Tuning a minibinder against a bacterial glutaredoxin family protein

The target is a glutaredoxin family protein from bacteria: MTEVASPARKERRPRKTKKQPRVLMFSTPSCSFCTKAKRYFRQKGVRFRDIDVSRDQAAARDMQRRTGQMGVPVIDIGGRIIVGFDQSKIDQLLGL

The starting design is a 64-residue minibinder: PNPDPPEGSEDGRLRRWKRLARRVIRALKRKGLDPRLVRNLEQALRNGQQYSFRLLRRVLRAVQ

The site has three neighbouring parts on the target: S30 and C31 with the helical residues that follow, S32 to K36; a loop running from G68 to P73; and the strand residue V83 with the loop residues G84 and F85.

In the starting design, binder helix 1 covers the first part, with E10, R13 and L14 against target T35, S30 and F33 respectively. A binder loop does most of the rest. Its G48 and Q50 form backbone-to-backbone hydrogen bonds with target F85 and V72, while its Q49 and Y51 both hydrogen-bond to target Q69. From binder helix 3, L55 rests on target M70.

Every structure and every effect on binding here is a computer prediction, with nothing measured. Each step is made on the best design so far, called the parent, and compared with it. Substitutions always refer to the binder.

1. Q49I ranks about the same as the parent. In the binder loop, glutamine hydrogen-bonds to target Q69 and lies against G71 and G84. Isoleucine gives up the hydrogen bond, keeps both glycine contacts and reaches target V83, so added hydrophobic contact may roughly offset the polar loss. In helix 1, binder E10 shifts from target T35 to S32, and binder R13 leaves target S30. The substitution is not kept.

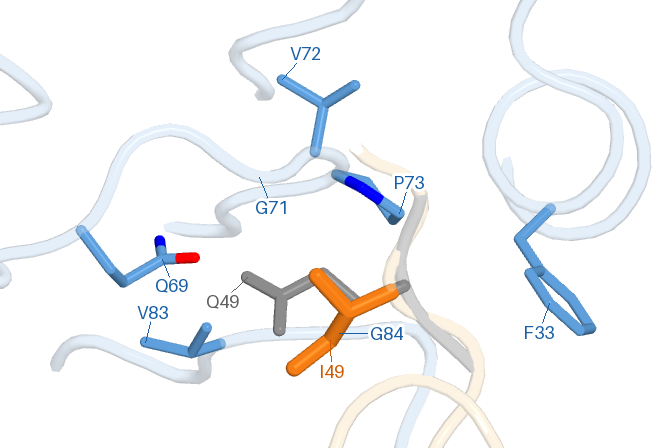
Q49I near target Q69, G71, V83 and G84, with the old side chain in gray, the new one in orange and target residues in blue. In every panel, a dashed line is a polar contact in that particular model; only those that persist from model to model count as bonds in the text.

2. L14I ranks far better and becomes the parent. Leucine at this helix 1 position touches only target F33, whereas isoleucine sits against S32, F33 and K36. Binder E10 also picks up target S32, and binder R13 loses its packing against target S30. The two side chains are isomers, so the likely explanation is shape: branching next to the backbone seems to spread the same hydrophobic bulk more snugly over the target helix.

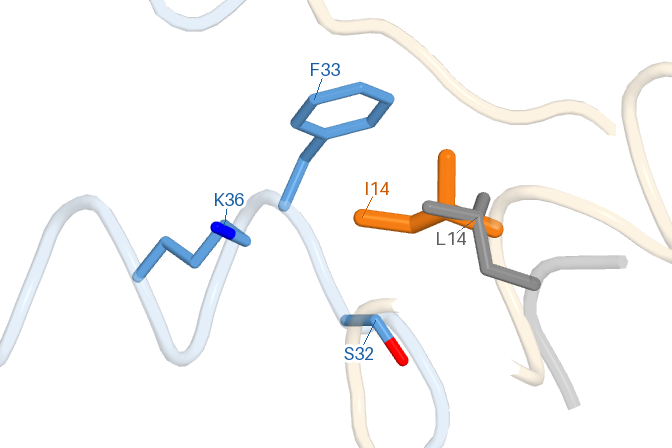
L14I beside target S32, F33 and K36.

3. Y51G ranks far worse and is discarded. The loop tyrosine hydrogen-bonds to target Q69 and covers M70 and G71; with glycine, the binder can no longer be placed reliably on the target. Losing the ring and hydroxyl together, while making the loop more flexible, probably removes an anchor.

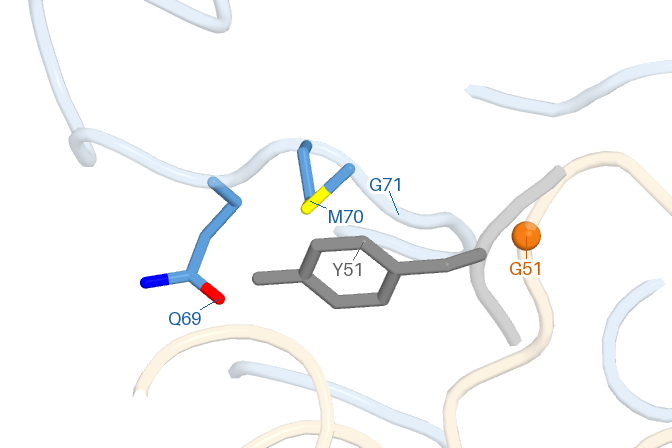
Y51G with target Q69, M70 and G71.

4. With G48F the design ranks far worse, so glycine stays. The parent's loop pairs its backbone with target F85 here, and the variant has no dependable bound arrangement. An aromatic ring might seem a natural partner for target F33 and F85, but there may be too little room for one when the backbones approach this closely.

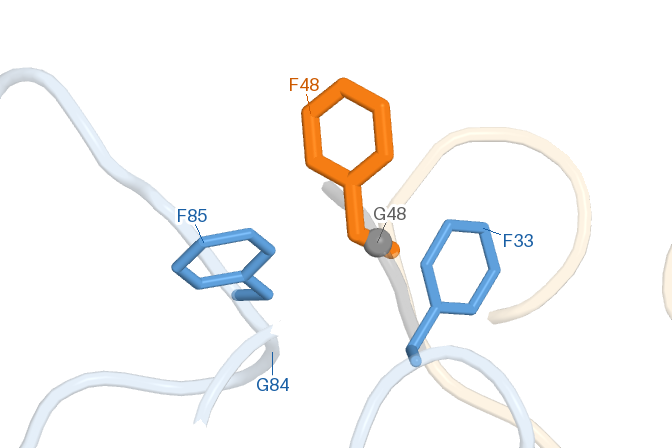
G48F next to target F33, G84 and F85.

5. R13F ranks worse and is dropped. In the current parent, this helix 1 arginine hydrogen-bonds to target S32. Phenylalanine has no donor to offer and only grazes that serine, which suggests that a long polar side chain suits this spot better than a hydrophobic ring.

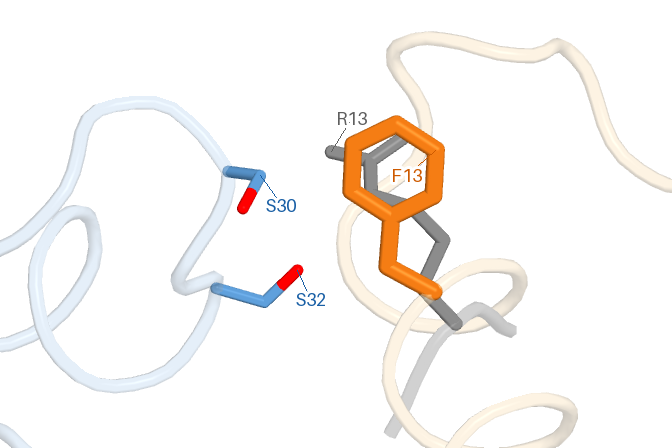
R13F alongside target S30 and S32.

6. N47D comes out worse, and the parent stands. The loop asparagine hydrogen-bonds to the backbone of target V83 and also pairs its own backbone with target F85. Aspartate keeps only the F85 pairing, plausibly because a carboxylate cannot donate a hydrogen bond as the amide can. A new bond from binder Q50 to the backbone of target S30 does not appear to make up for it.

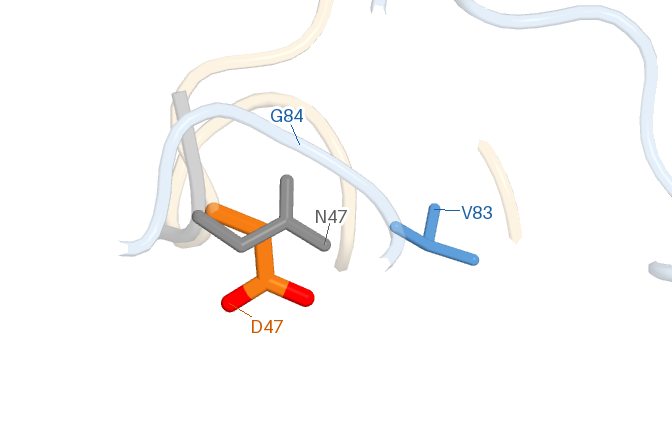
N47D near target V83 and G84.

7. G48Y ranks far worse and is not kept. In place of glycine's backbone pairing with target F85, there is no trustworthy model of the complex. Tyrosine behaves as phenylalanine does, consistent with a bulky ring being the trouble whether or not it carries a hydroxyl.

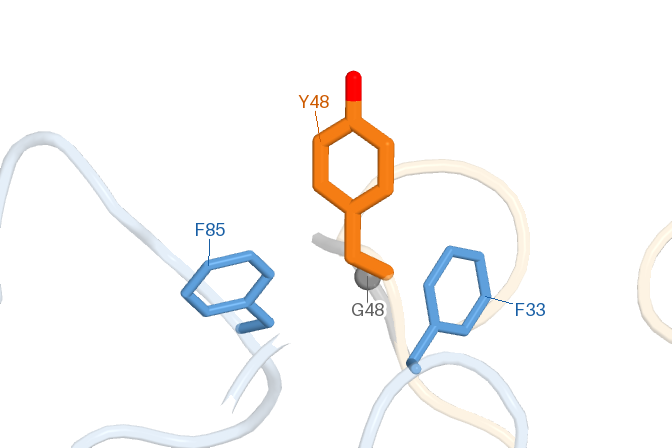
G48Y with target F33 and F85.

8. The combination P6E/R13N/I14L/P35R ranks far worse, and none of it carries forward. In the parent, binder R13 hydrogen-bonds to target S32 and binder I14 contacts target S32, F33 and K36, while the binder prolines, P6 in a loop and P35 in helix 2, have no lasting contact. The variant cannot be positioned with confidence. Undoing step 2 is an obvious suspect, but shortening residue 13 or replacing the prolines could also contribute.

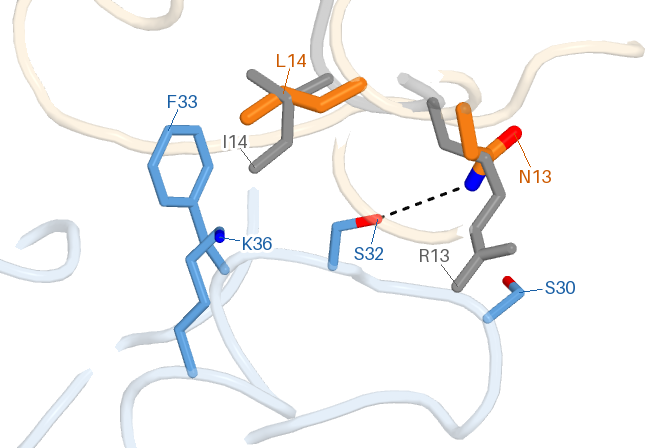
I14L and R13N near target S30, S32, F33 and K36.

9. Q50L ranks far worse and is set aside. This loop glutamine ties two parts of the site together, hydrogen-bonding to the backbone of target S32 and F33 while its own backbone pairs with target V72. The leucine variant yields no convincing complex. Backbone NH groups at the start of a helix need acceptors, so covering them with hydrocarbon is probably costly.

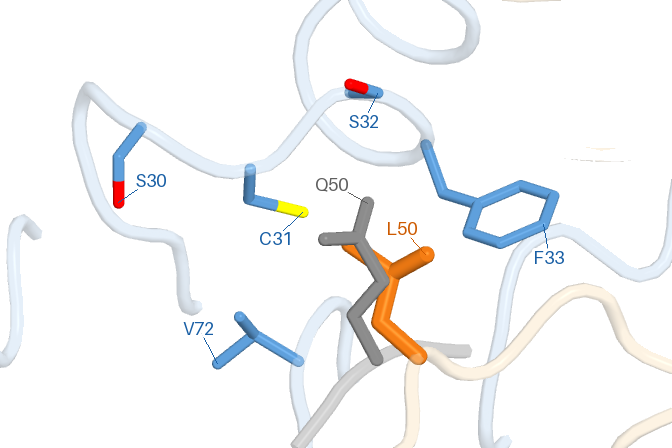
Q50L among target S30, C31, S32, F33 and V72.

10. For I14F the ranking is far worse, and isoleucine remains. Its fit against target S32, F33 and K36 gives way to an uncertain placement of the whole binder. Taken with step 2, this suggests that hydrophobicity alone is not enough at position 14, and that a larger, flat side chain fits poorly.

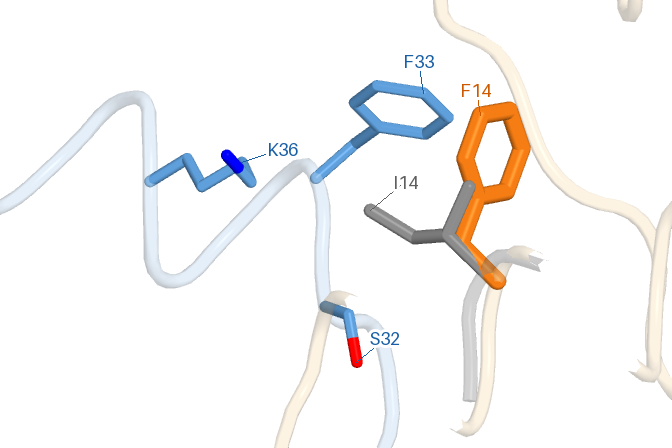
I14F laid onto the parent's pose, beside target S32, F33 and K36.

11. G48N ranks better and is carried forward. Asparagine preserves glycine's backbone pairing with target F85, adds a side-chain hydrogen bond to that residue's backbone, and nestles against target F33 and F85. Elsewhere, binder E10 gains a salt bridge with target K36, and binder N40 bonds to the backbone of target G68 and touches Q69. A small amide apparently fills space that the aromatic rings cannot use, while reinforcing the existing pairing.

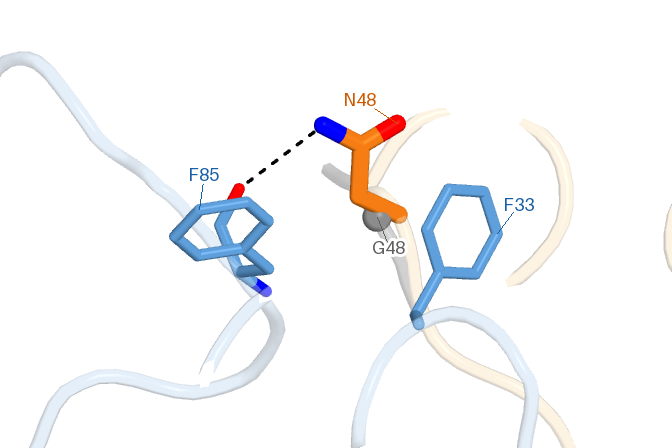
G48N next to target F33 and F85.

12. P5E leaves the ranking essentially unchanged and is not adopted. Neither proline nor glutamate makes a persistent target contact from this N-terminal binder loop, so the added charge presumably has little to act on.

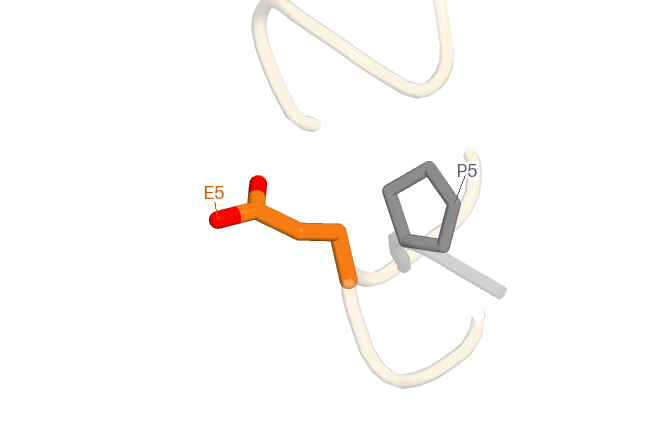
P5E, with no target residue close enough to be drawn.

13. R13A/N40H/Y51M/L55Y ranks worse, so the parent is retained. Alanine at binder position 13 loses the arginine's hydrogen bonds to target S30 and S32. In helix 2, histidine exchanges the asparagine's contacts with target G68 and Q69 for one with M70. Methionine at 51 still touches target M70 but loses the bond to its backbone and the G71 contact, and tyrosine at 55 no longer holds target M70 as leucine does. Binder N47 and Q49 gain contacts with target V83 and G71 respectively. The lost hydrogen bonds may explain the decline, but no single substitution can be blamed.

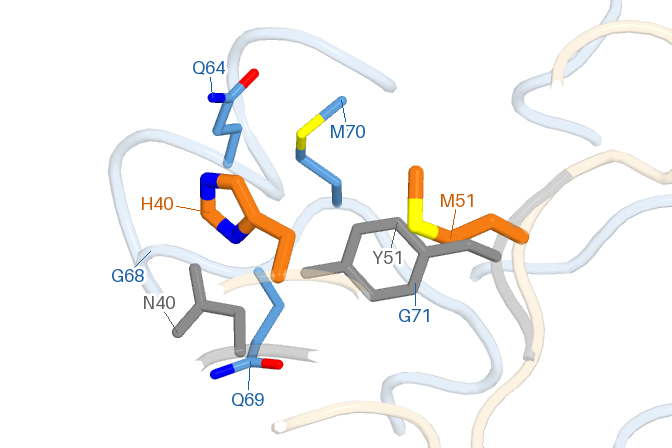
Y51M and N40H near target G68, Q69, M70 and G71.

14. Q50F ranks far worse and is rejected. The parent's glutamine lies against target C31 and F33, bonds to the backbone of S32 and F33, and pairs with V72. With phenylalanine, no reliable binding mode emerges. As with leucine, the likely cause is a nonpolar group where the target backbone needs a hydrogen-bonding partner.

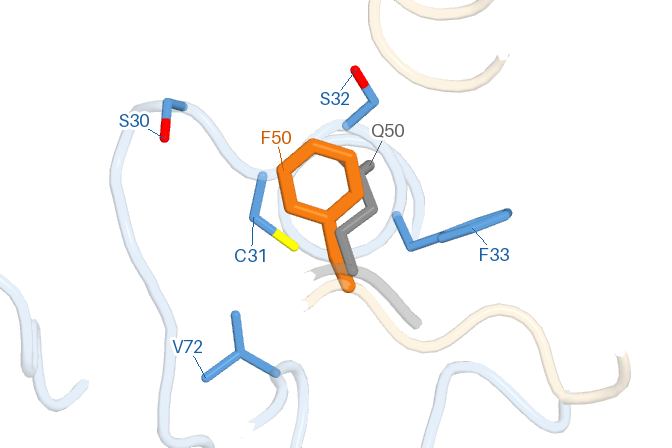
Q50F with target S30, C31, S32, F33 and V72.

15. P1W/P5E/G12A/Q49I ranks better, and all four substitutions enter the parent. Binder positions 1 and 5 in the N-terminal loop and 12 in helix 1 have no stable target contact before or after. Isoleucine at 49 trades a hydrogen bond to target Q69 for packing against G71, V83 and G84. Binder E10, Q50 and Y51 gain hydrogen bonds to target S32, the S30 backbone and Q69 respectively, while E10 loses salt bridges to target K36 and R39. Q49I and P5E each make little difference alone in earlier steps, so the contacts do not settle where the gain comes from. Alanine may steady helix 1, or isoleucine may fit better beside binder N48, but neither idea is isolated here.

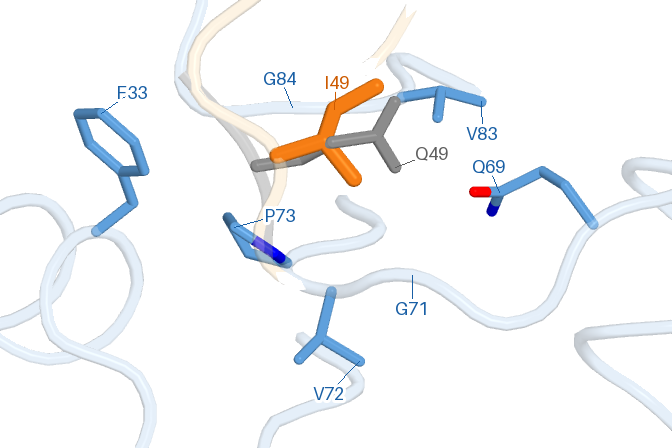
Q49I beside target Q69, G71, V83 and G84.

16. R13L ranks worse, and arginine stays. In this parent the arginine only brushes target S30 and S32, and leucine just brushes S32, so direct contacts explain little. The effect may be indirect, since binder E10 loses its hydrogen bond to target S32 and forms a salt bridge with target R39 instead.

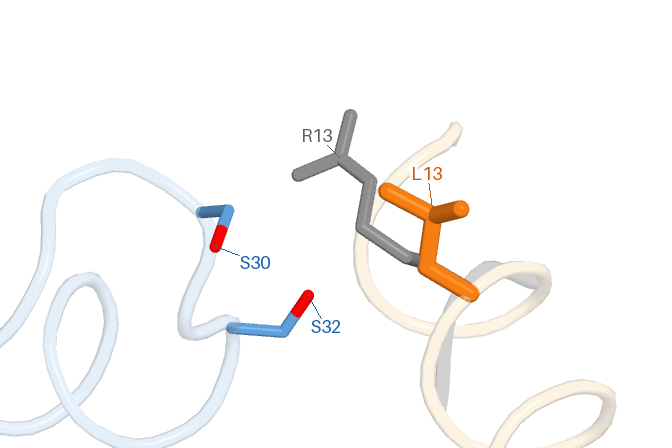
R13L near target S30 and S32.

17. The reversion N48G ranks far worse and is not kept. Glycine still pairs with the backbone of target F85, but the asparagine's extra hydrogen bond and its packing against target F33 and F85 disappear. Binder I49 also loses touch with target G84. This supports the reading of step 11 that the side chain itself matters, perhaps partly by seating its neighbour.

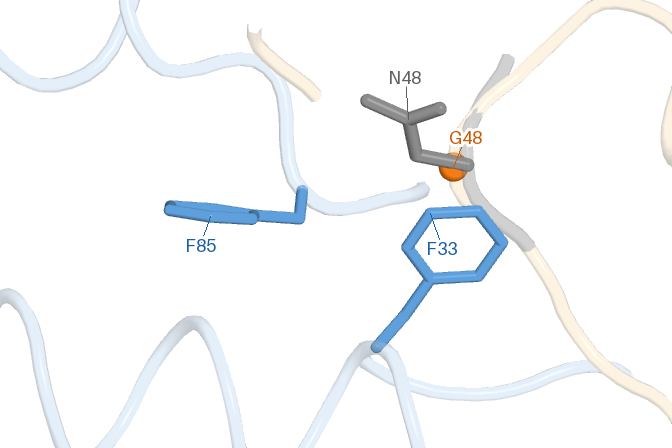
N48G alongside target F33 and F85.

18. With I14W the design ranks far worse, leaving the parent in place. Tryptophan keeps contact with target F33 and makes a backbone hydrogen bond to target S32, but lacks isoleucine's packing against S32 and K36. Binder E10 switches from target S32 to R39, and binder N48 loses its hydrogen bonds to target F85. The large indole seems to disturb the binder loop as well as its own patch.

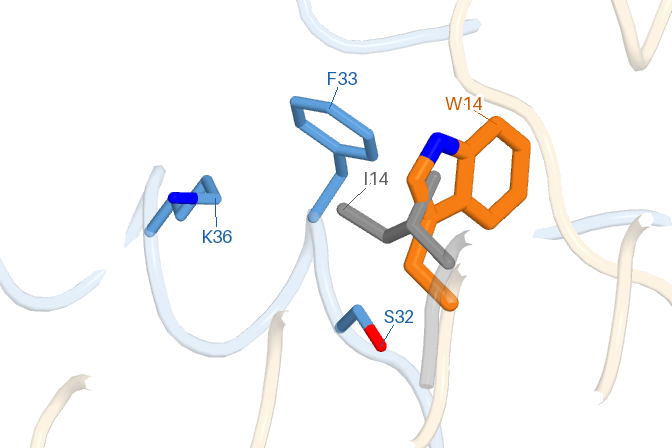
I14W with target S32, F33 and K36.

19. N48F ranks far worse, so asparagine is retained. The parent's hydrogen bonds to target F85 and packing against F33 and F85 give way to a complex too uncertain to interpret. The result matches steps 4 and 7, again suggesting that an aromatic ring is too large for this loop position.

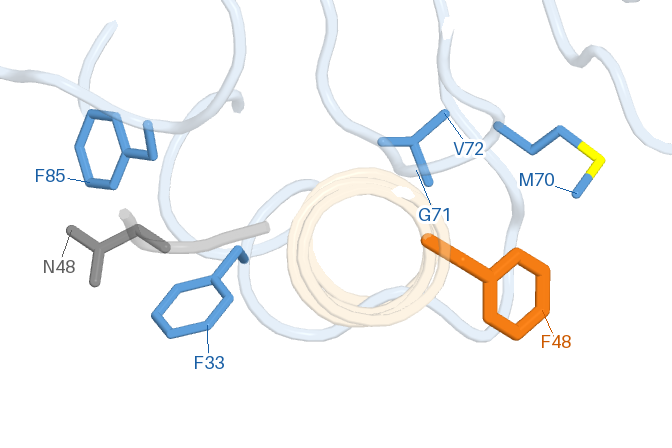
N48F laid onto the parent's pose, near target F33, M70, G71, V72 and F85.

The best design overall is the one from step 15. It carries P1W/P5E/G12A/L14I/G48N/Q49I, ranks far better than the start and has a confidently predicted interface.

Its sequence is: WNPDEPEGSEDARIRRWKRLARRVIRALKRKGLDPRLVRNLEQALRNNIQYSFRLLRRVLRAVQ

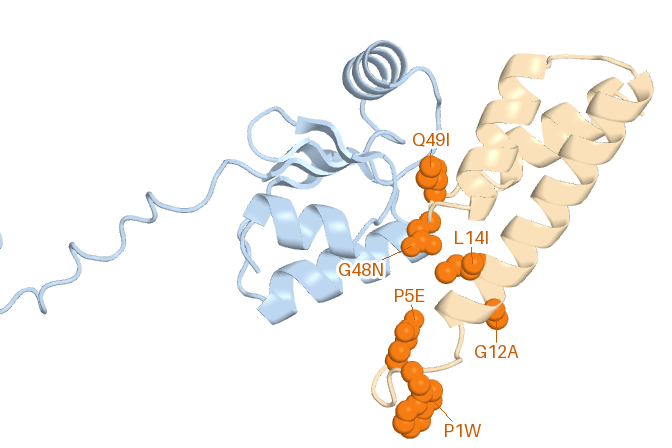
The whole final complex, with the target in pale blue, the binder in pale orange and side chains that differ from the start as orange spheres.

For this target, the predictions favor a binder loop that satisfies exposed target backbone. That means asparagine at binder position 48, bonding to target F85 and packing against F33, and glutamine at 50, linking the target's S30 to S32 segment with V72. Asparagine is also preferred to aspartate at 47. Around this polar core, binder Y51 covers target Q69, M70 and G71, supported by binder N40 and L55, although those two are never tested alone. Position 49 accepts glutamine or isoleucine, the latter reaching target V83.

On helix 1, the predictions favor a compact, beta-branched isoleucine at 14 against target S32, F33 and K36, and arginine over phenylalanine or leucine at 13. In the final model, binder E10 hydrogen-bonds to target S32 and binder D11 forms a salt bridge with target K36. The changes to avoid, for predicted binding, are aromatic rings at 14 or 48, hydrophobic replacements at 50, and glycine in place of binder N48 or Y51.